# A minibinder at the surface of an OmpA-like domain-containing protein

The starting design is a helical minibinder of 75 residues that lays its third helix and the preceding loop against its target, an OmpA-like domain-containing protein from a Pseudomonadota bacterium. Every structure and change in binding described here is predicted, not measured.

Target sequence: MRILILMLLTLSSYSVRATSGWTGYGHIIELVPTIHFRFKVNIDVKGNNSACKEKKWFYQDYNASGAREMYLALLEAVSSNKPVRVYVTGRCDVKEYSEISELGIRP

Starting design: GRAELARRLGITEEQLEQLLEEMFEYYEEYGEDADDFLKLPITPANLEKLAALFDLMVMFEAYKKKKMAEKEANQ

A model of the two together, with the target as the first chain:
């Protein structure tokens, strides 16, 4: 059992490269509150080093801490036409979209 | 609650119940393809309604659970 656990840990270490981090800034193209208990957002970001294949679509589950506040901040950024950047967590569980955890808004 | 959300959406509570029923029918028919049920332009005039859409989706999740429990109770 311990050998199997150690092998599983080493396999997960192999695929750790560039899975999280800040994107560059971009403008929000589309913000969608979906019926699947998450919102999705299309941002024309400059640079996204995540392993997710989709580089300009992002999501956050509504049960994530601060999800409502992030949605409202994204909505305000759209209405005021301000560039944004997002912190991608490295999870790609929704159509290769990047899960996000933080938001930056350029004044 | 339902009364406050209905007010923010500019509809009656009866219309909110009908909206939740229509959302549930759409969800059941299209599943993962049910992305764009409500389309409101992102304008200053719509900001309050767009903010209310988030809270509507949270309420819909509870609505789905209630509907599924009712179906199980009727079997």
């Amino acid at each position: 059992m311990r050998i199997l656990i150690l092998m599983l840990l080493t396999l997960s270490s192999y695929s750790v490269r560039a899975t999280s981090g800040w994107t560059g800034y971009g403008h929000i193209i589309e913000l969608v509150p979906t019926i699947h208990f998450r919102f999705k957002v299309n941002i024309d970001v400059k640079g996204n080093n995540s392993a997710c294949k989709e580089k300009k679509w992002f999501y956050q589950d509504y049960n994530a801490s601060g999800a409502r506040e992030m949605y409202l901040a994204l909505l305000e950024a759209v209405s005021s036409n301000k560039p944004v950047r997002v912190y991608v967590t490295g999870r790609c569980d929704v159509k290769e979209y990047s899960e996000i955890s933080e938001l930056g808004i350029r004044p | 609650g339902r009364a406050e959300l209905a007010r923010r959406l500019g509809i009656t509570e009866e219309q909110l119940e009908q909206l939740l029923e229509e959302m549930f029918e759409y969800y059941e028919e299209y599943g993962e393809d049910a992305d764009d049920f409500l389309k409101l332009p992102i304008t200053p005039a719509n900001l309050e309604k767009l903010a209310a859409l988030f809270d509507l989706m949270v309420m819909f999740e509870a609505y789905k659970k209630k509907k599924m429990a009712e179906k199980e109770a009727n079997q």

Along binder helix 3, Leu47, Leu50 and Phe54 face the target's helical surface from Ala67 to Ser79. Binder Leu53, Met57, Phe60 and Glu61 follow the target segment from Pro33 to Phe37, which binder helix 2 also reaches. In the binder loop, Asp35 pairs with target Lys40 and Lys95.

Each candidate carries one edit to the working design, meaning the best binder so far.

## Helix 3 beside target Pro33

The p.Met57His variant is predicted to bind far less strongly than the starting design. Binder Met57 lies against target Pro33, Thr34, Ile35 and Tyr62, whereas the histidine variant cannot be placed reliably on the target. A flexible, nonpolar chain probably fits this largely hydrophobic patch better than a rigid, polar ring. Methionine stays.

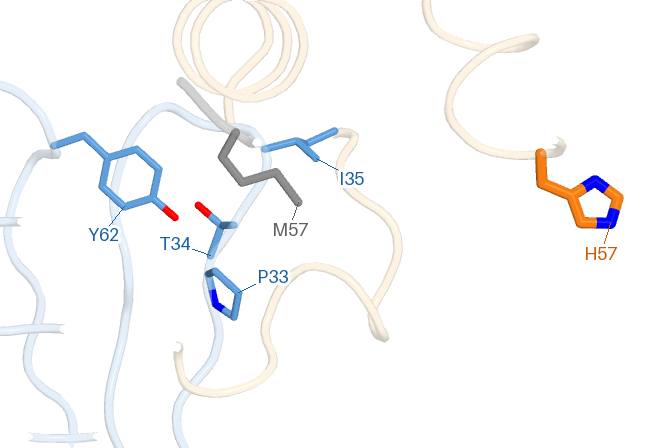
The p.Met57His variant is laid onto the earlier design's pose, with the old side chain in gray, the new one in orange, and target Pro33, Thr34, Ile35 and Tyr62 in blue. These views use one predicted model apiece and draw its polar contacts as dashes; the text counts only contacts that most of the models share.

Incorporating p.Leu53Pro is expected to reduce affinity sharply. Binder Leu53 rests on target Pro33, and with proline no dependable binding arrangement emerges. Proline lacks the backbone amide hydrogen that a helix uses for hydrogen bonding, so it may distort helix 3 as well as remove a contact. The edit is dropped.

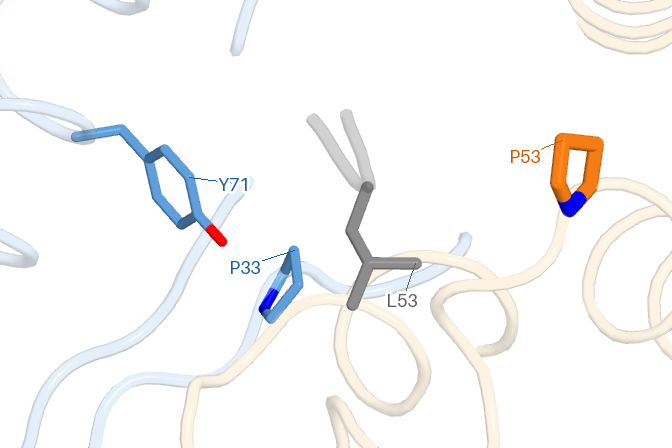
The p.Leu53Pro variant is overlaid on the earlier design's pose, with target Pro33 and Tyr71.

## The binder loop near target His36 and Lys95

When p.Ala34Gly is applied, modelled binding strengthens. Binder Ala34 touches target Ile35 and makes a backbone hydrogen bond to target His36. Glycine keeps only the hydrogen bond, while neighbouring binder Asp35 gains contact with target Thr34. Glycine's backbone freedom may let the loop settle more comfortably. This candidate becomes the working design.

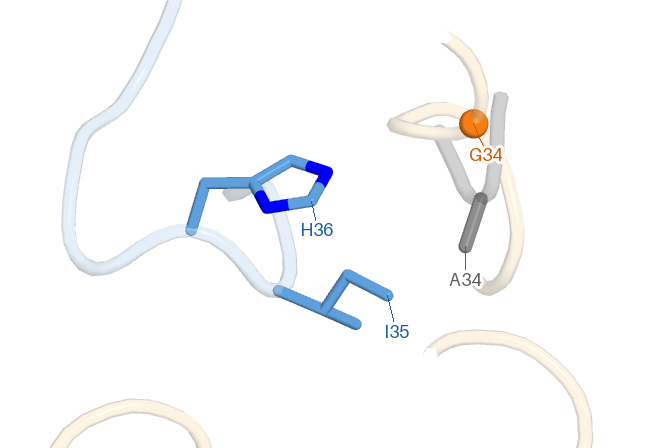
The p.Ala34Gly edit is shown with target Ile35 and His36.

The p.Asp35Gln variant is computed to bind less strongly than the working design. Binder Asp35 lies against target Thr34 and Lys40 and forms salt bridges with target Lys40 and Lys95. Glutamine holds no lasting contact, although binder Glu32 now meets target His36. Losing the negative charge beside these lysines is the likely cost, and aspartate is retained.

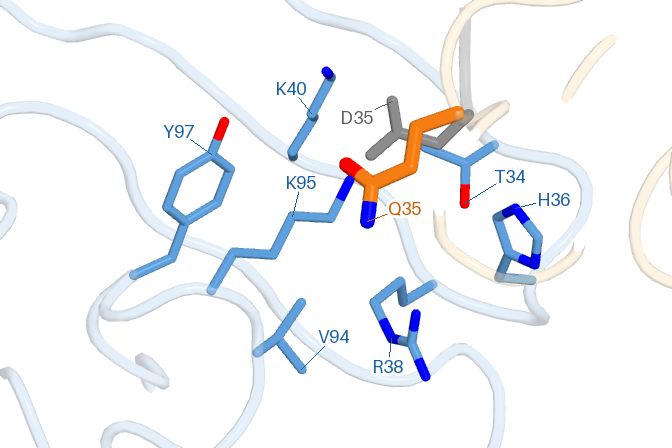
The p.Asp35Gln edit is shown among target residues including Thr34, His36, Lys40 and Lys95.

Introducing p.Asp33Met lowers predicted affinity. Binder Asp33 only grazes target Lys95, and methionine finds no stable partner. So small a change in contacts does not explain the result, though aspartate might support the loop's shape or complement the nearby positive charge. The edit is set aside.

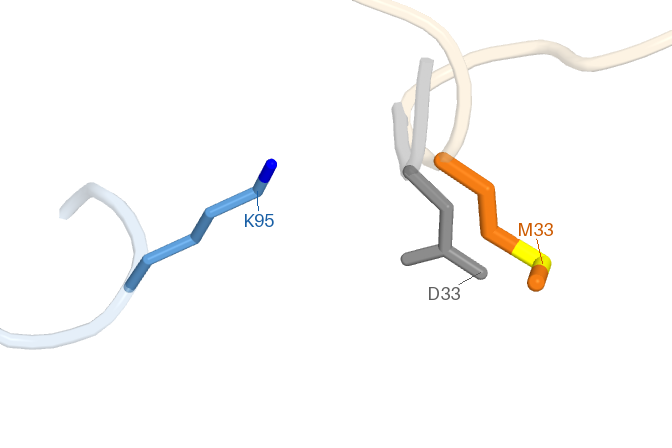
The p.Asp33Met edit is shown beside target Lys95.

## Along the face of helix 3

With p.Leu47Ser, the hold on the target is expected to weaken. Binder Leu47 sits against target Leu75 and Ser79, while serine maintains no contact. It is probably too short and polar to cover this part of the target helix, and leucine remains.

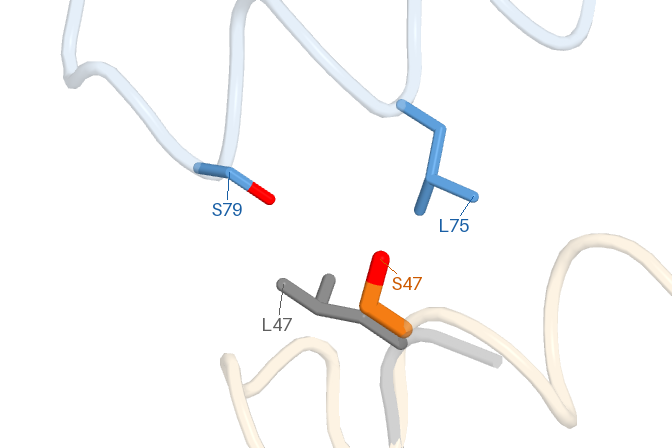
The p.Leu47Ser edit is shown with target Leu75 and Ser79.

The p.Glu61Ala variant is predicted to bind about as strongly as the working design. Alanine touches target Phe37 as glutamate does, suggesting that this contact needs no carboxylate. Elsewhere, binder Phe54 gains contact with target Phe39, and binder Lys64 loses its hydrogen bond to the backbone of target Ile35. These shifts may offset each other. The edit is not carried forward.

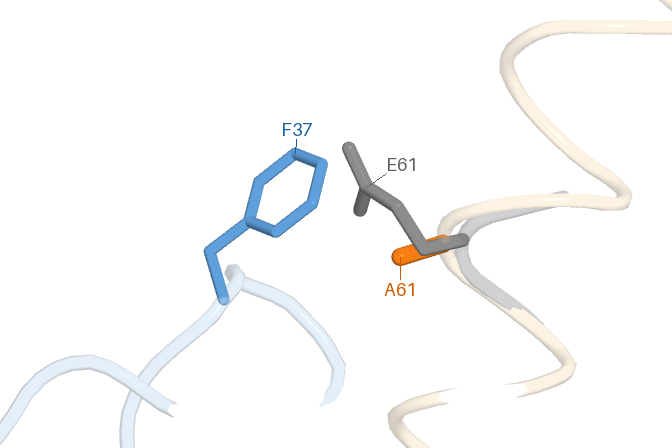
The p.Glu61Ala edit is shown beside target Phe37.

Incorporating p.Phe54Trp boosts computed affinity. Binder Phe54 nestles among target Tyr62, Ala67, Arg68 and Tyr71. Tryptophan keeps these neighbours and also reaches target Phe39, so its larger ring system plausibly fills this aromatic site more completely.

The surroundings shift too. Binder Lys39 gains contact with target Val32, and binder Ile42 with target Ile28 and Ile29, while binder Leu47 leaves target Leu75. Target Arg68 loses its salt bridge to binder Asp55 but is also relieved of the nearby positive charge of binder Arg8. Trp54 joins Gly34 in the working design.

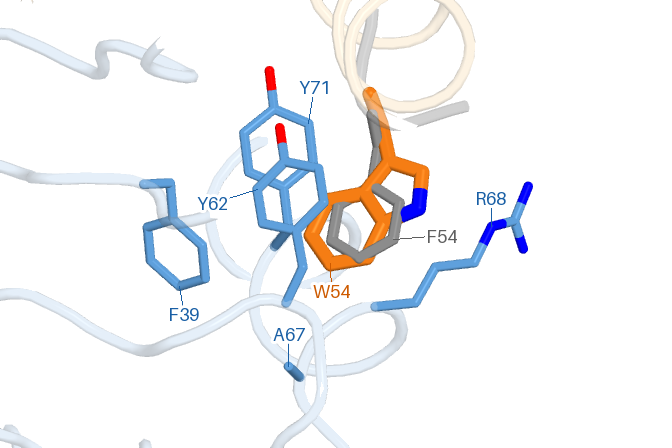
The p.Phe54Trp edit is shown among target Phe39, Tyr62, Ala67, Arg68 and Tyr71.

## Charged positions in the binder loop

When p.Asp35Tyr is applied, predicted binding weakens greatly. Binder Asp35's salt bridges to target Lys40 and Lys95 disappear along with its contact with target Thr34, and tyrosine establishes nothing in their place. Binder Asp33 trades its backbone hydrogen bond to target Lys95 for a salt bridge, and binder Val58 loses target Tyr62. As with glutamine, the missing charge is a likely cause, perhaps aggravated here by bulk. Aspartate stays.

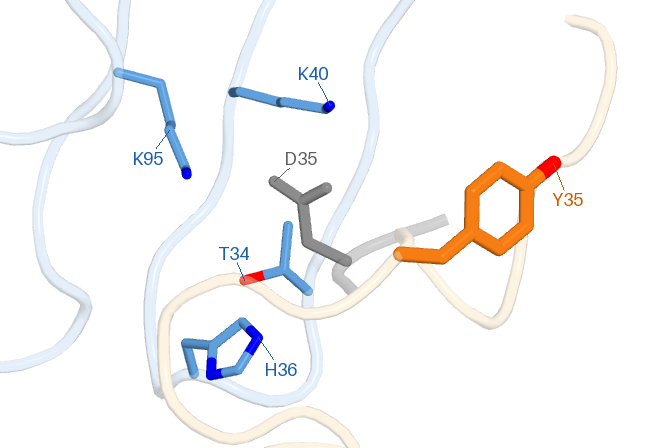
The p.Asp35Tyr edit is shown with target Thr34, His36, Lys40 and Lys95.

The p.Lys39His variant is expected to bind less strongly than the working design. Binder Lys39 forms a salt bridge with target Glu30 and leans on target Val32. Histidine touches and hydrogen-bonds to that glutamate but misses the valine. Shorter and mostly neutral, it is probably a poorer partner for the acid, and it is not adopted.

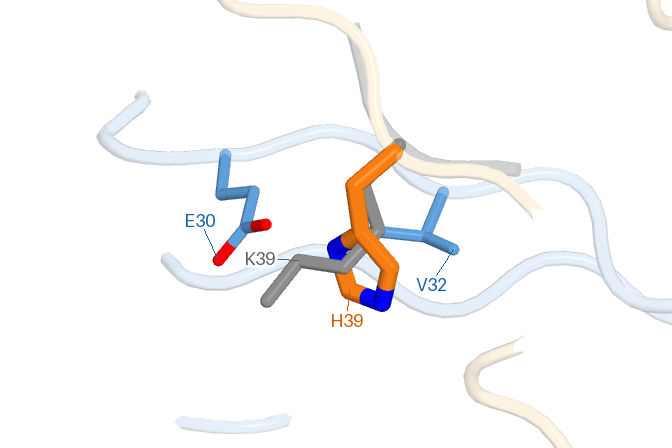
The p.Lys39His edit is shown with target Glu30 and Val32.

## Nonpolar and aromatic positions in helices 2 and 3

Introducing p.Met23Trp cuts modelled affinity steeply. Binder Met23 only brushes target Ile35. Tryptophan makes fuller contact there, and binder Asp36 gains target Thr34. However, binder Tyr27 loses target Ile35 and His36, and binder Gly31 loses its backbone hydrogen bond to that histidine. The big ring appears to win its own contact by displacing its neighbours, so an edit is best read together with its surroundings. Methionine is kept.

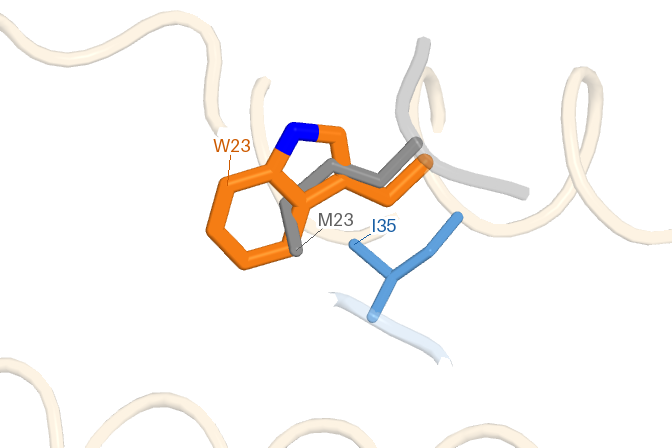
The p.Met23Trp edit is shown beside target Ile35.

When p.Leu47Ser is applied to the design that now carries Trp54, binding is again predicted to weaken. Here binder Leu47 rests on target Val78 and Ser79, whereas serine merely skims target Leu75 and Ser79. Binder Ile42 also loses target Ile28 and Ile29. The same outcome in both backgrounds supports a need for nonpolar bulk here, and leucine stays.

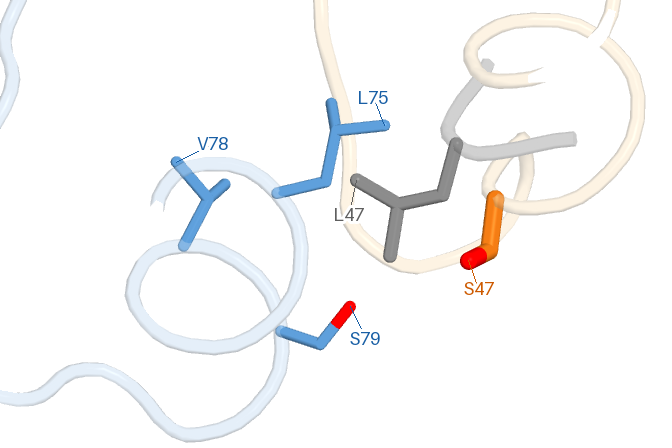
The p.Leu47Ser edit is shown with target Leu75, Val78 and Ser79.

The p.Trp54Tyr variant is computed to bind less strongly than the working design. Tyrosine retains target Tyr62, Ala67, Arg68 and Tyr71 and adds a hydrogen bond to the arginine's backbone, but it loses target Phe39. Binder Arg8 again approaches the like charge of target Arg68, binder Leu47 loses target Val78, and binder Ile42 moves from target Ile28 and Ile29 to Glu30 and Leu31. Filling the site seems to matter more than the added hydrogen bond. Tryptophan remains.

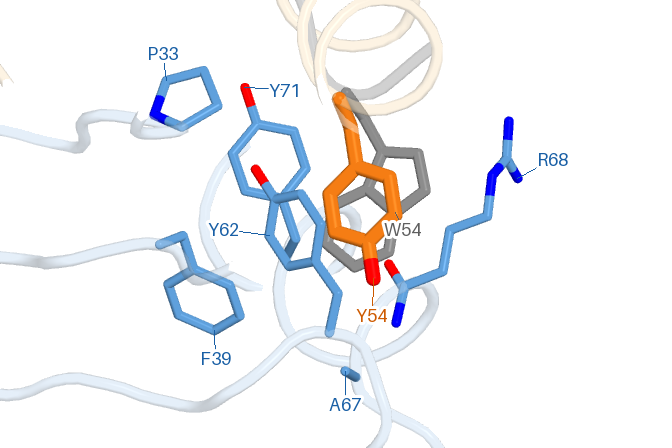
The p.Trp54Tyr edit is shown among target Pro33, Phe39, Tyr62, Ala67, Arg68 and Tyr71.

Incorporating p.Tyr27Gln is expected to reduce affinity. Binder Tyr27 spans target Ile35 and His36, while glutamine reaches only the isoleucine. Binder Met23 gains contact with target Ile35, and binder Val58 loses target Tyr62. A broad aromatic face probably covers this target loop better than a slender amide can. The edit is discarded.

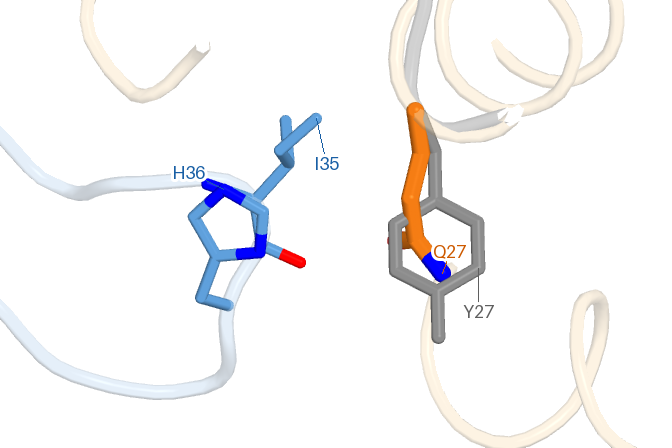
The p.Tyr27Gln edit is shown with target Ile35 and His36.

With p.Leu50Phe, the predicted hold on the target strengthens. Phenylalanine preserves binder Leu50's contact with target Leu75 and its backbone hydrogen bond to target Tyr71, and extends to target Leu31 and Pro33. The ring likely bridges the nonpolar surfaces of the target's helix and strand. Nearby, binder Ile42 gains target Glu30 and Leu31 while losing Ile29, binder Leu47 regains target Leu75, and binder Lys39 leaves target Val32. Phe50 enters the working design.

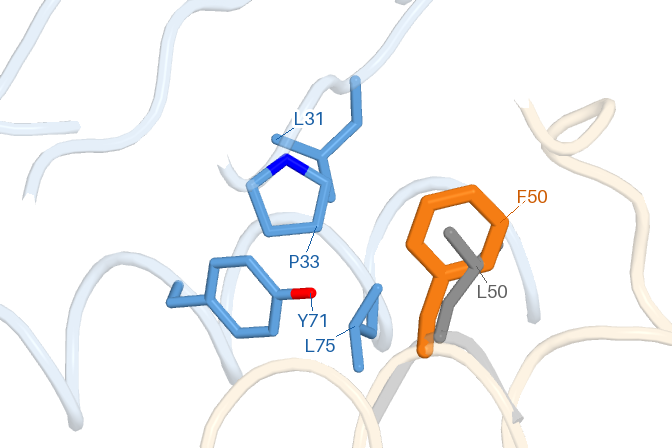
The p.Leu50Phe edit is shown among target Leu31, Pro33, Tyr71 and Leu75.

## Around target Phe37 and Arg38

The p.Val58Ile variant is modelled as binding about as strongly as the working design. Binder Val58 touches target Tyr62, and isoleucine additionally reaches target Phe37. The extra methyl group may bury too little surface to matter, and valine is retained.

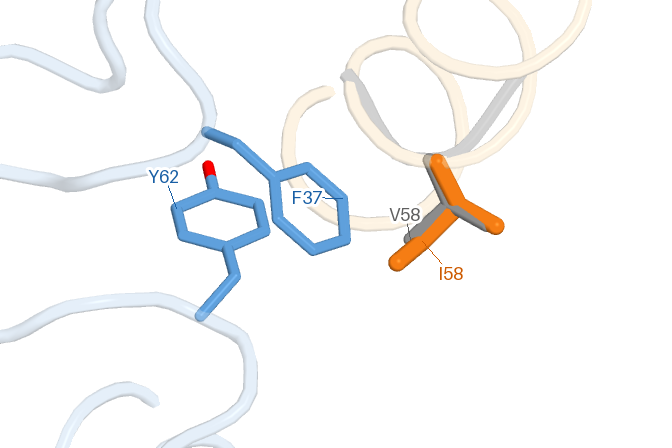
The p.Val58Ile edit is shown with target Phe37 and Tyr62.

Introducing p.Glu32Ala leaves predicted affinity about the same. Binder Glu32 forms a salt bridge with target Arg38, while alanine makes only glancing contact with target His36 and Lys95. The contacts alone do not explain this tolerance, although a salt bridge can contribute little when water competes for its charges. The working design is unchanged.

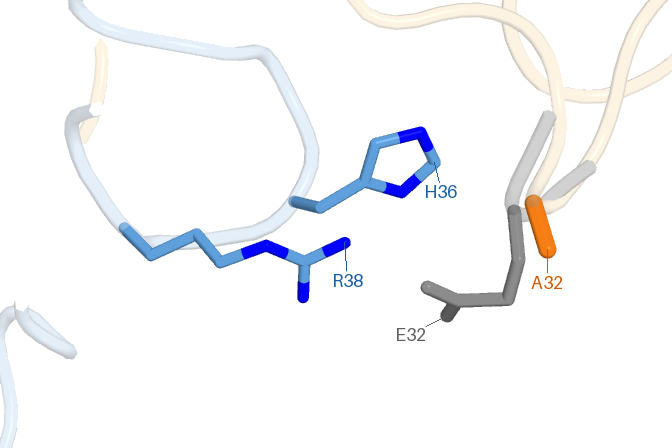
The p.Glu32Ala edit is shown with target His36 and Arg38.

## The interface as a whole

The best design overall combines p.Ala34Gly, p.Leu50Phe and p.Phe54Trp. It is predicted to bind far more strongly than the starting design, and its interface is modelled with confidence.

Final design: GRAELARRLGITEEQLEQLLEEMFEYYEEYGEDGDDFLKLPITPANLEKFAALWDLMVMFEAYKKKKMAEKEANQ

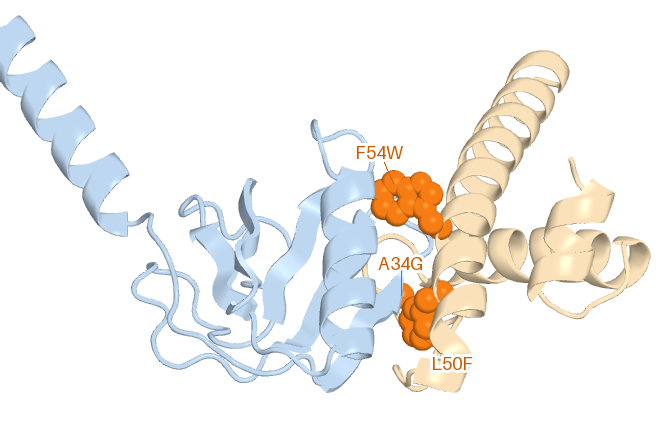
The whole final complex is shown with the target in pale blue, the binder in pale orange, and the side chains that differ from the start as orange spheres.

Against this target, the predictions favor a hydrophobic face on binder helix 3 with large aromatic side chains at positions 50 and 54. Phenylalanine at 50 spans target Leu31, Pro33 and Leu75, and tryptophan at 54 fits among target Phe39, Tyr62 and Tyr71. Binder Leu47, Leu53 and Met57 continue that face, with Tyr27 of helix 2 covering target Ile35 and His36.

In the binder loop, they favor glycine at 34, aspartate at 33 and 35 near the target's lysines, and lysine at 39 opposite target Glu30. Binder positions 32, 58 and 61 tolerate the substitutions tried.

The predictions argue against polar replacements at binder positions 27, 47 and 57, a smaller ring at 54, and neutral residues at 33, 35 or 39. They also weigh heavily against proline at 53, within the binding helix, and against tryptophan at 23, where added bulk appears to cost neighbouring residues their contacts.